Scientist: Which surface of the target, a bacterial flavin reductase, does this minibinder cover?

Colleague: A short helix and the loops and strands around it, where exposed hydrophobic side chains lie among charged ones. All structures and outcomes here come from prediction, and none from an assay.

Scientist: Here is the target sequence: MASILERVPWATWVMTLSYDGNRAGMVVRWVQRCATEPVLVSVAVKKCHSLEPLIRDSRGFALNLIDESDRLLLKKFDSYHAPDELGDPFDALEVSRWATGSPILKRARAAIDCEVVRHLDLEADCELFIGQVHEAKIVTPGG

And here is the starting binder: MPKYDIELEYKYGNKEMYTVRDESGKLVSVINLEKKSPDSDEITGIVLAPFNKEARRDAGIILEQFKKLIQ

Backbone model:
């Protein structure tokens, strides 16, 4: 069963958000466009991930496409970091903001800026968030 | 004494997650609870994940409120 499922394509993203003046982010991989009118994307998020409830309350997020080989960047977001902790993962990173105000990582290859429009409990180890895309652009051309 | 609203958000397997909101309804922390097995009442771990300095400062108060809630 697992060998065919491992062939389903995925990419590495950092999902970023703002809430109450703080910034947070996490690595996500199962991201798909799921509609074209309006443009919607789905994002699988592990249940019991500490940032999962923040996604609902922020009602916005950005997806930052990251090269899997960028190990230092991915390590910053592999585990939860409190936004006001020493070693804020955004400290050494250049960040911009687009329509929803979620942080956009300038070193990402591309980014998708989203408003949360649905949240689905899949009765599984992940939940699914549906974001309406407000803006999607190449950030670092040519890799 | 700060009052926090602590609610069960969901369960999966042997884990439960609770949200912690302040009096204004702002999400300030989560609590992750781990049980021995999905059907057990035995708790094997409690971890608080605060989202701001105030919740980190109040971690002891939040955990005491949580433990009374789930006793």
């Amino acid at each position: 069963m697992a060998s065919i499922l491992e062939r389903v394509p995925w990419a590495t993203w950092v999902m970023t958000l703002s809430y109450d003046g703080n910034r947070a982010g996490m690595v996500v991989r199962w991201v798909q466009r799921c509609a074209t009118e309006p443009v919607l994307v789905s994002v699988a998020v592990k249940k019991c991930h500490s940032l999962e409830p923040l996604i609902r309350d922020s009602r916005g997020f950005a997806l930052n496409l990251i090269d899997e080989s960028d190990r230092l960047l991915l390590k910053k977001f592999d585990s939860y970091h409190a936004p006001d902790e020493l070693g804020d993962p955004f400290d050494a990173l250049e960040v911009s903001r687009w329509a929803t105000g979620s942080p956009i990582l300038k070193r990402a290859r591309a980014a998708i800026d989203c408003e949360v429009v649905r949240h689905l409990d899949l009765e599984a180890d992940c939940e699914l968030f549906i974001g309406q895309v407000h803006e999607a652009k190449i950030v670092t051309p040519g890799g | 004494m700060p009052k926090y609203d602590i609610e069960l958000e969901y369960k999966y397997g042997n884990k439960e997650m609770y949200t912690v909101r302040d009096e204004s309804g702002k999400l300030v922390s989560v609590i992750n609870l781990e049980k021995k097995s999905p059907d057990s009442d035995e708790i094997t771990g409690i971890v608080l994940a605060p989202f701001n300095k105030e919740a980190r400062r109040d971690a002891g108060i939040i955990l005491e409120q949580f433990k009374k809630l789930i006793q």

What happens with the binder swaps L27Y and F51H?

Colleague: Computed binding goes down sharply. Originally, the binder's loop residue L27 nestles against target Y19, P53, L54 and D57, with its backbone hydrogen-bonded to Y19. F51, in another binder loop, touches target L54 and Y80. The variant cannot be placed reliably, so I can only infer that more polar rings suit this largely hydrophobic patch poorly.

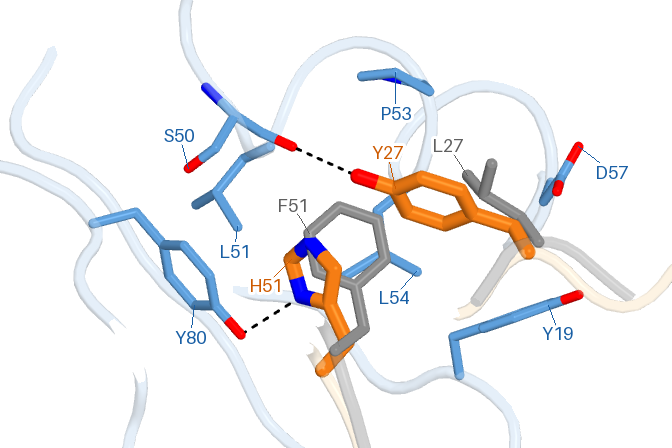
L27Y and F51H near target Y19, P53, L54 and Y80, with old side chains gray, new ones orange and target residues blue. These views use one predicted model apiece and draw its polar contacts as dashes; only those that persist from model to model count as bonds in the text.

Scientist: What about Y10R, M17Q and V47F, all in the binder's strands?

Colleague: That variant far outperforms the start in silico and becomes the best design so far. Y10 lay against target K47, C48 and E127. R10 keeps those neighbors and forms salt bridges to target E52, D121 and E127, despite the positive K47 and R56 nearby. Q17 touches target C48 and P53 as methionine did, while its amide adds hydrogen bonds to the backbone of C48 and H49. F47 reaches target H81, where valine had no lasting contact. Any of these could contribute.

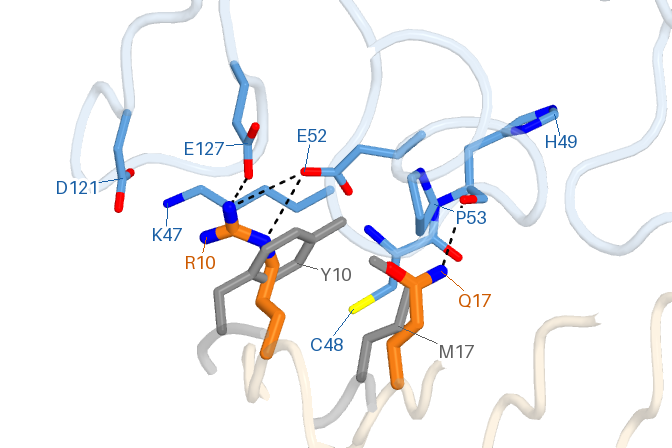
Y10R and M17Q with target K47, C48, H49, E52, P53, D121 and E127.

Scientist: Suppose L27Y and F51H go onto this new background.

Colleague: The variant scores far below it. The binder's F51 had been resting against target L51 and L54, with L27 beside it on L54. After the swaps, the prediction again finds no dependable arrangement.

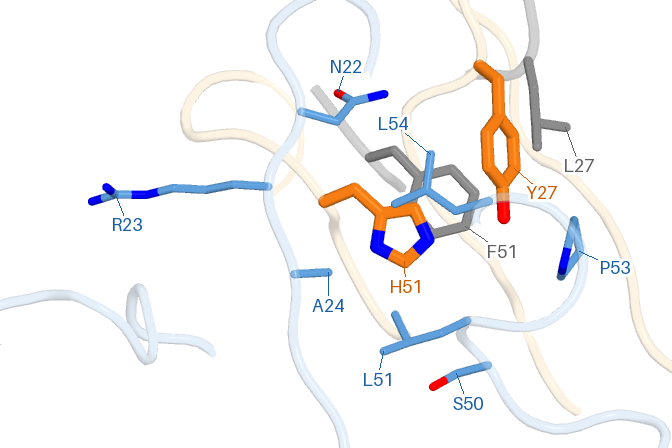
L27Y and F51H with target S50, L51, P53 and L54.

Scientist: And L27F, V30T and F51W?

Colleague: They are expected to reduce affinity greatly. Both loop residues grow, and binder V30, a strand residue touching target P53, becomes polar. Crowding is plausible, but the binder's position is too uncertain to tell.

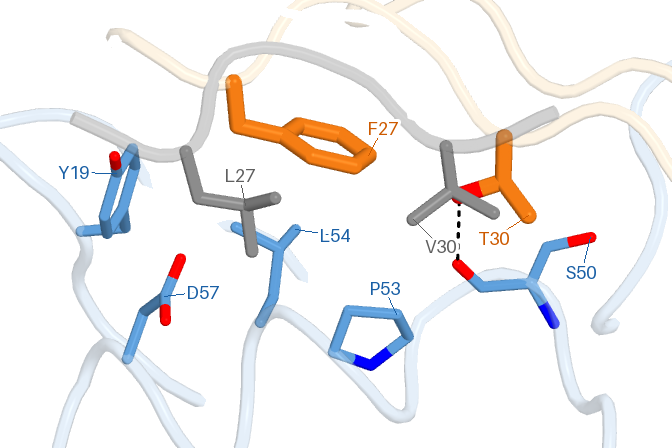
L27F and V30T with target Y19, S50, P53, L54 and D57.

Scientist: How do the strand swaps E9R, Y12L and E34I fare?

Colleague: Computed binding goes down steeply, and the binder shifts. Its E9 formed a salt bridge with target R56, whereas R9 puts a like charge there, although it pairs with target E52. Binder Y12 covered target K47, A124 and D125 and hydrogen-bonded to the D125 backbone. Leucine reaches only K47 and C48. Isoleucine also gives up the hydrogen bond from binder E34 to target H81.

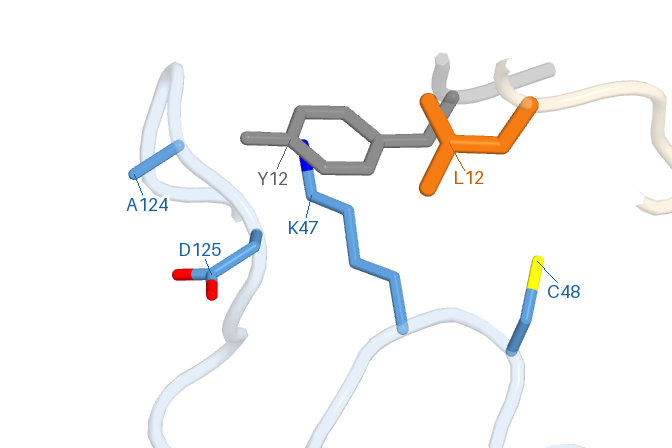
Y12L with target K47, C48, A124 and D125.

Scientist: What do K15N and F51Y do?

Colleague: The pair underperforms the best design so far in silico. On the binder's second strand, N15 keeps target C48 but loses the contact lysine made with Y80. Binder Y51 hydrogen-bonds to the backbone of target S50 and still touches L54, but leaves L51. The new bond may not repay the lost packing.

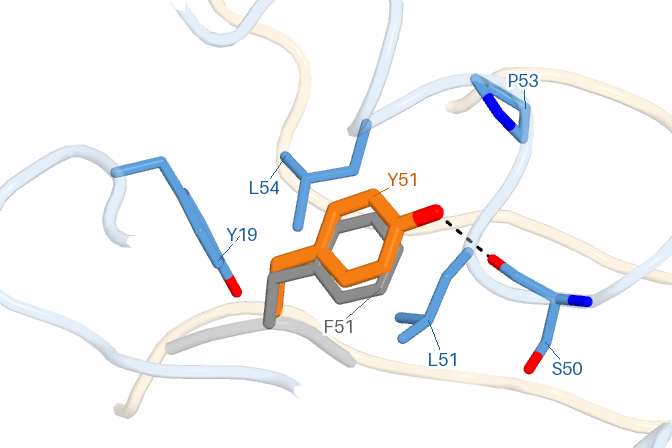
F51Y with target Y19, S50, L51, P53 and L54.

Scientist: How about Y12N, L27V and P50D?

Colleague: That combination scores far below the best design so far, with no trustworthy placement. Binder P50 had no persistent contact, but Y12 and L27 both did, and their shorter replacements may fail to reach the target.

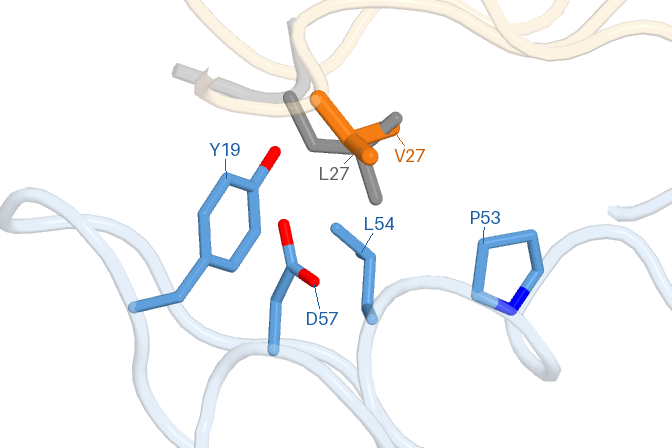
L27V with target Y19, P53, L54 and D57.

Scientist: What if R10Y and Q17M restore the original residues, alongside P50K?

Colleague: Computed binding goes down. Binder Y10 hydrogen-bonds to target E52 and H119 but cannot form arginine's salt bridges. M17 keeps its packing without glutamine's hydrogen bonds to the target backbone. Binder K50 gains a bond to the backbone of target D84. This suggests that R10, Q17 or both are useful, though the third swap blurs the comparison.

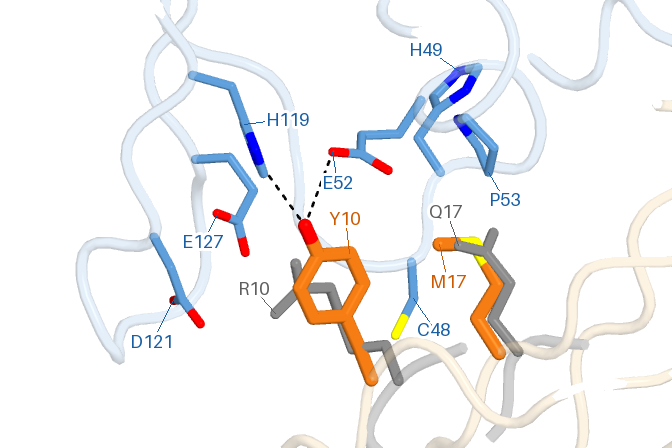
R10Y and Q17M with target C48, H49, E52, H119, D121 and E127.

Scientist: And K15W with D22N?

Colleague: These are expected to enhance affinity, and the variant becomes the best design so far. Where lysine touched target C48 and Y80, the broad tryptophan ring lies against C48 and H81. Binder N32 also trades its hydrogen bond to target S50 for one to the H81 backbone. Binder loop position 22 makes no regular contact before or after, so W15 is the likelier cause, though it is not tested alone.

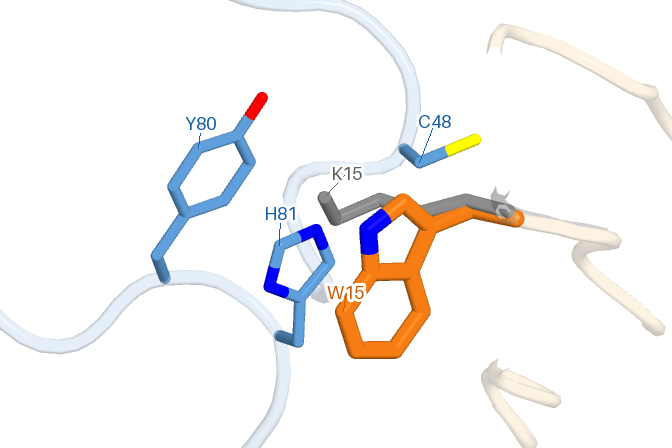
K15W with target C48, Y80 and H81.

Scientist: From there, what about A49E and F51V?

Colleague: The variant underperforms badly in silico. Binder A49, on the fourth strand, only grazed the target, while E49 touches its L51 and hydrogen-bonds to H81. V51 leaves target L51 and L54 for N22 and the R23 backbone. The binder shifts and its R10 loses the salt bridge to target D121, so the new contacts seem to come at the expense of existing ones.

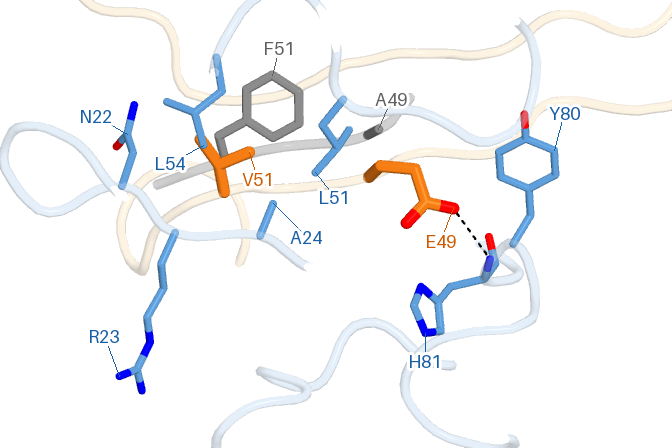
F51V and A49E with target N22, R23, L51, L54 and H81.

Scientist: What comes of Y12H, W15T and N32S?

Colleague: Computed binding goes down. Binder H12 loses target A124 and the bond to the D125 backbone, and T15 loses target H81. Binder S32, on the third strand, lacks asparagine's bonds to the backbone of target C48 and H81. Each side chain is smaller and apparently falls short, although other binder residues pick up contacts around H81.

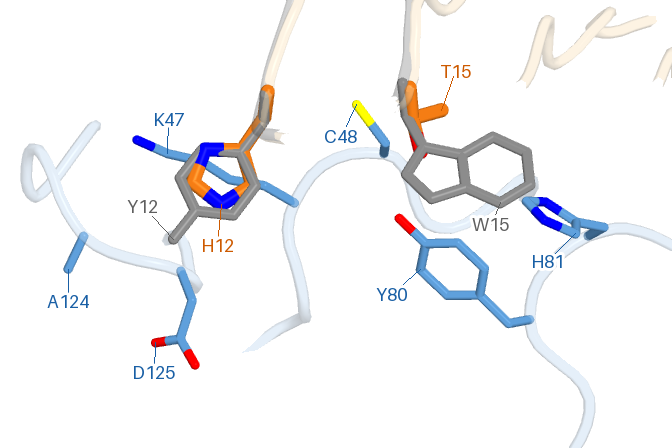
Y12H and W15T with target K47, C48, H81, A124 and D125.

Scientist: And Q17L, T19W and L27M?

Colleague: A large drop in affinity is expected. Binder L17 preserves packing but has no amide to bond with the target backbone. Binder W19, despite its size, only brushes target P53, which threonine rested against. Of leucine's partners, M27 keeps only P53, and its backbone bond moves from target Y19 to N22. The salt bridge from binder R21 to target D57 also disappears.

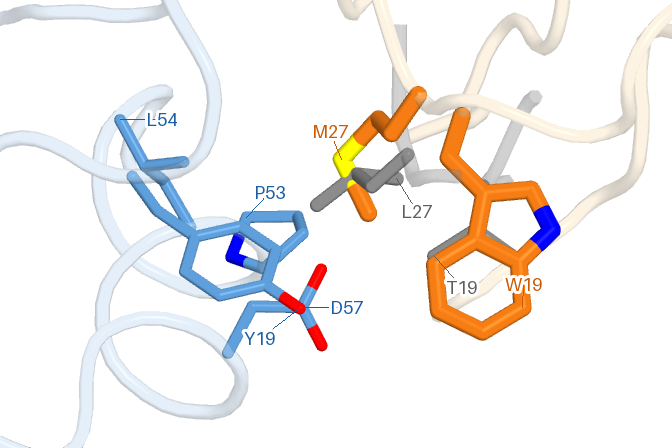
L27M and T19W with target Y19, P53, L54 and D57.

Scientist: What is the result of K26Y and K53T?

Colleague: It scores below the best design so far. In the binder loop, Y26 still touches target D20 but cannot replace lysine's salt bridge. Neighboring L27 loses its backbone bond to target Y19 and gains one to N22. Position 53, in the binder's helix, has no stable contact either way, which points tentatively to K26.

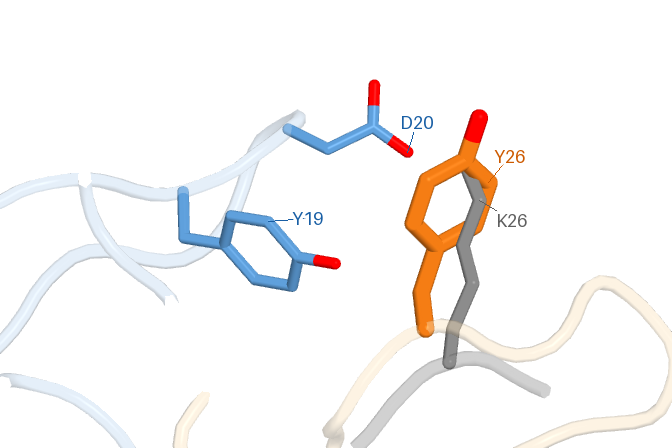
K26Y with target Y19 and D20.

Scientist: How about R10L and K26M?

Colleague: This variant underperforms in silico. Binder L10 still touches target K47 and C48, and M26 lies against target Y19 and D20, but the salt bridges from both positions are gone. Hydrophobic contact seems a poor substitute beside these acidic residues.

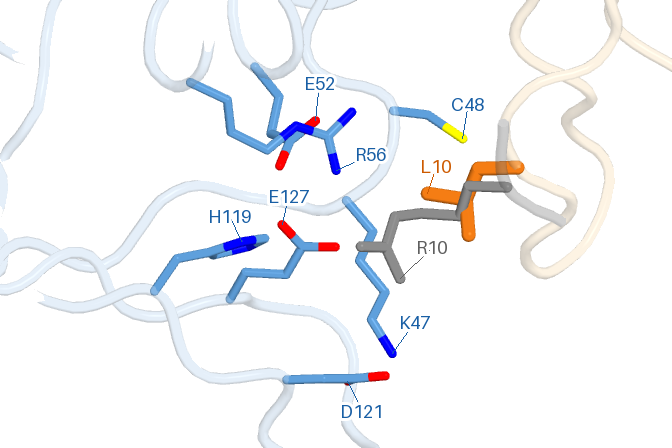
R10L with target K47, C48, E52, D121 and E127.

Scientist: And Y12Q with F51K?

Colleague: They are expected to reduce affinity. Binder Q12 retains target K47 and D125 but loses A124 and the backbone hydrogen bond. Binder K51 keeps both target leucines and bonds to the S50 backbone, although a charged chain may suit that hydrophobic spot less than a ring does.

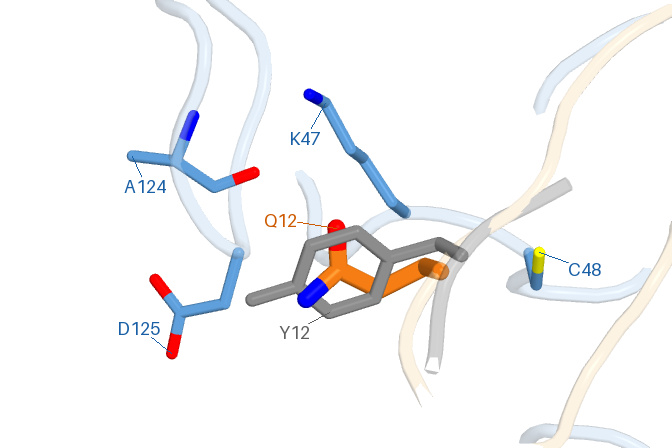
Y12Q with target K47, C48, A124 and D125.

Scientist: What about F47K, L48K and A49E?

Colleague: Computed binding goes down heavily. Binder F47 had settled against target A82, with L48 and A49 skimming A82 and P83. In the variant, binder K47 hardly reaches target Y80, K48 has no consistent partner, and E49 touches target S50. Binder W15 and N32 both lose target H81. Charging this nonpolar stretch of strand may loosen its hold on that target loop.

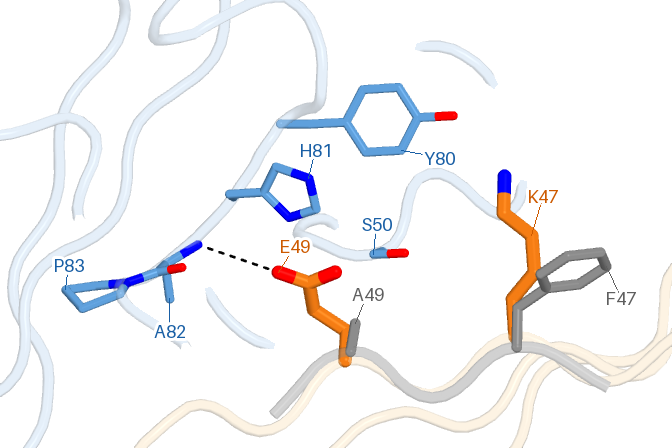
A49E and F47K with target S50, Y80, H81, A82 and P83.

Scientist: Which design is best overall?

Colleague: The one carrying Y10R, K15W, M17Q, D22N and V47F. It scores far above the start, with a confidently predicted interface: MPKYDIELERKYGNWEQYTVRNESGKLVSVINLEKKSPDSDEITGIFLAPFNKEARRDAGIILEQFKKLIQ

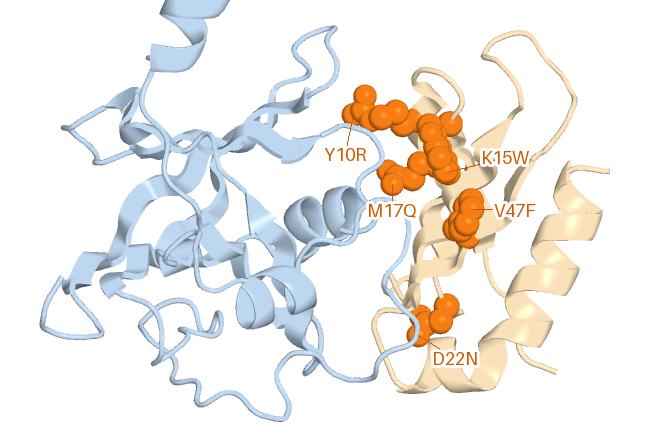
The final complex, with the target pale blue, the binder pale orange and side chains that differ from the start as orange spheres.

Scientist: So what does this target want from a binder?

Colleague: The predictions favor binder L27 and F51 over the hydrophobic patch formed by target Y19, L51, P53 and L54. Around it they favor complementary charges: binder R10 for target E52, D121 and E127, K26 for D20, E9 for R56, and R21 for D57. The binder's Y12, Q17 and N32 supply hydrogen bonds to exposed target backbone, while its aromatic W15 and F47 cover target H81 and A82.

They disfavor resizing L27 or F51 or making them polar, shrinking Y12 or W15, neutralizing R10 or K26, and charging binder positions 47 to 49. Because the swaps come in groups, each single preference remains an inference.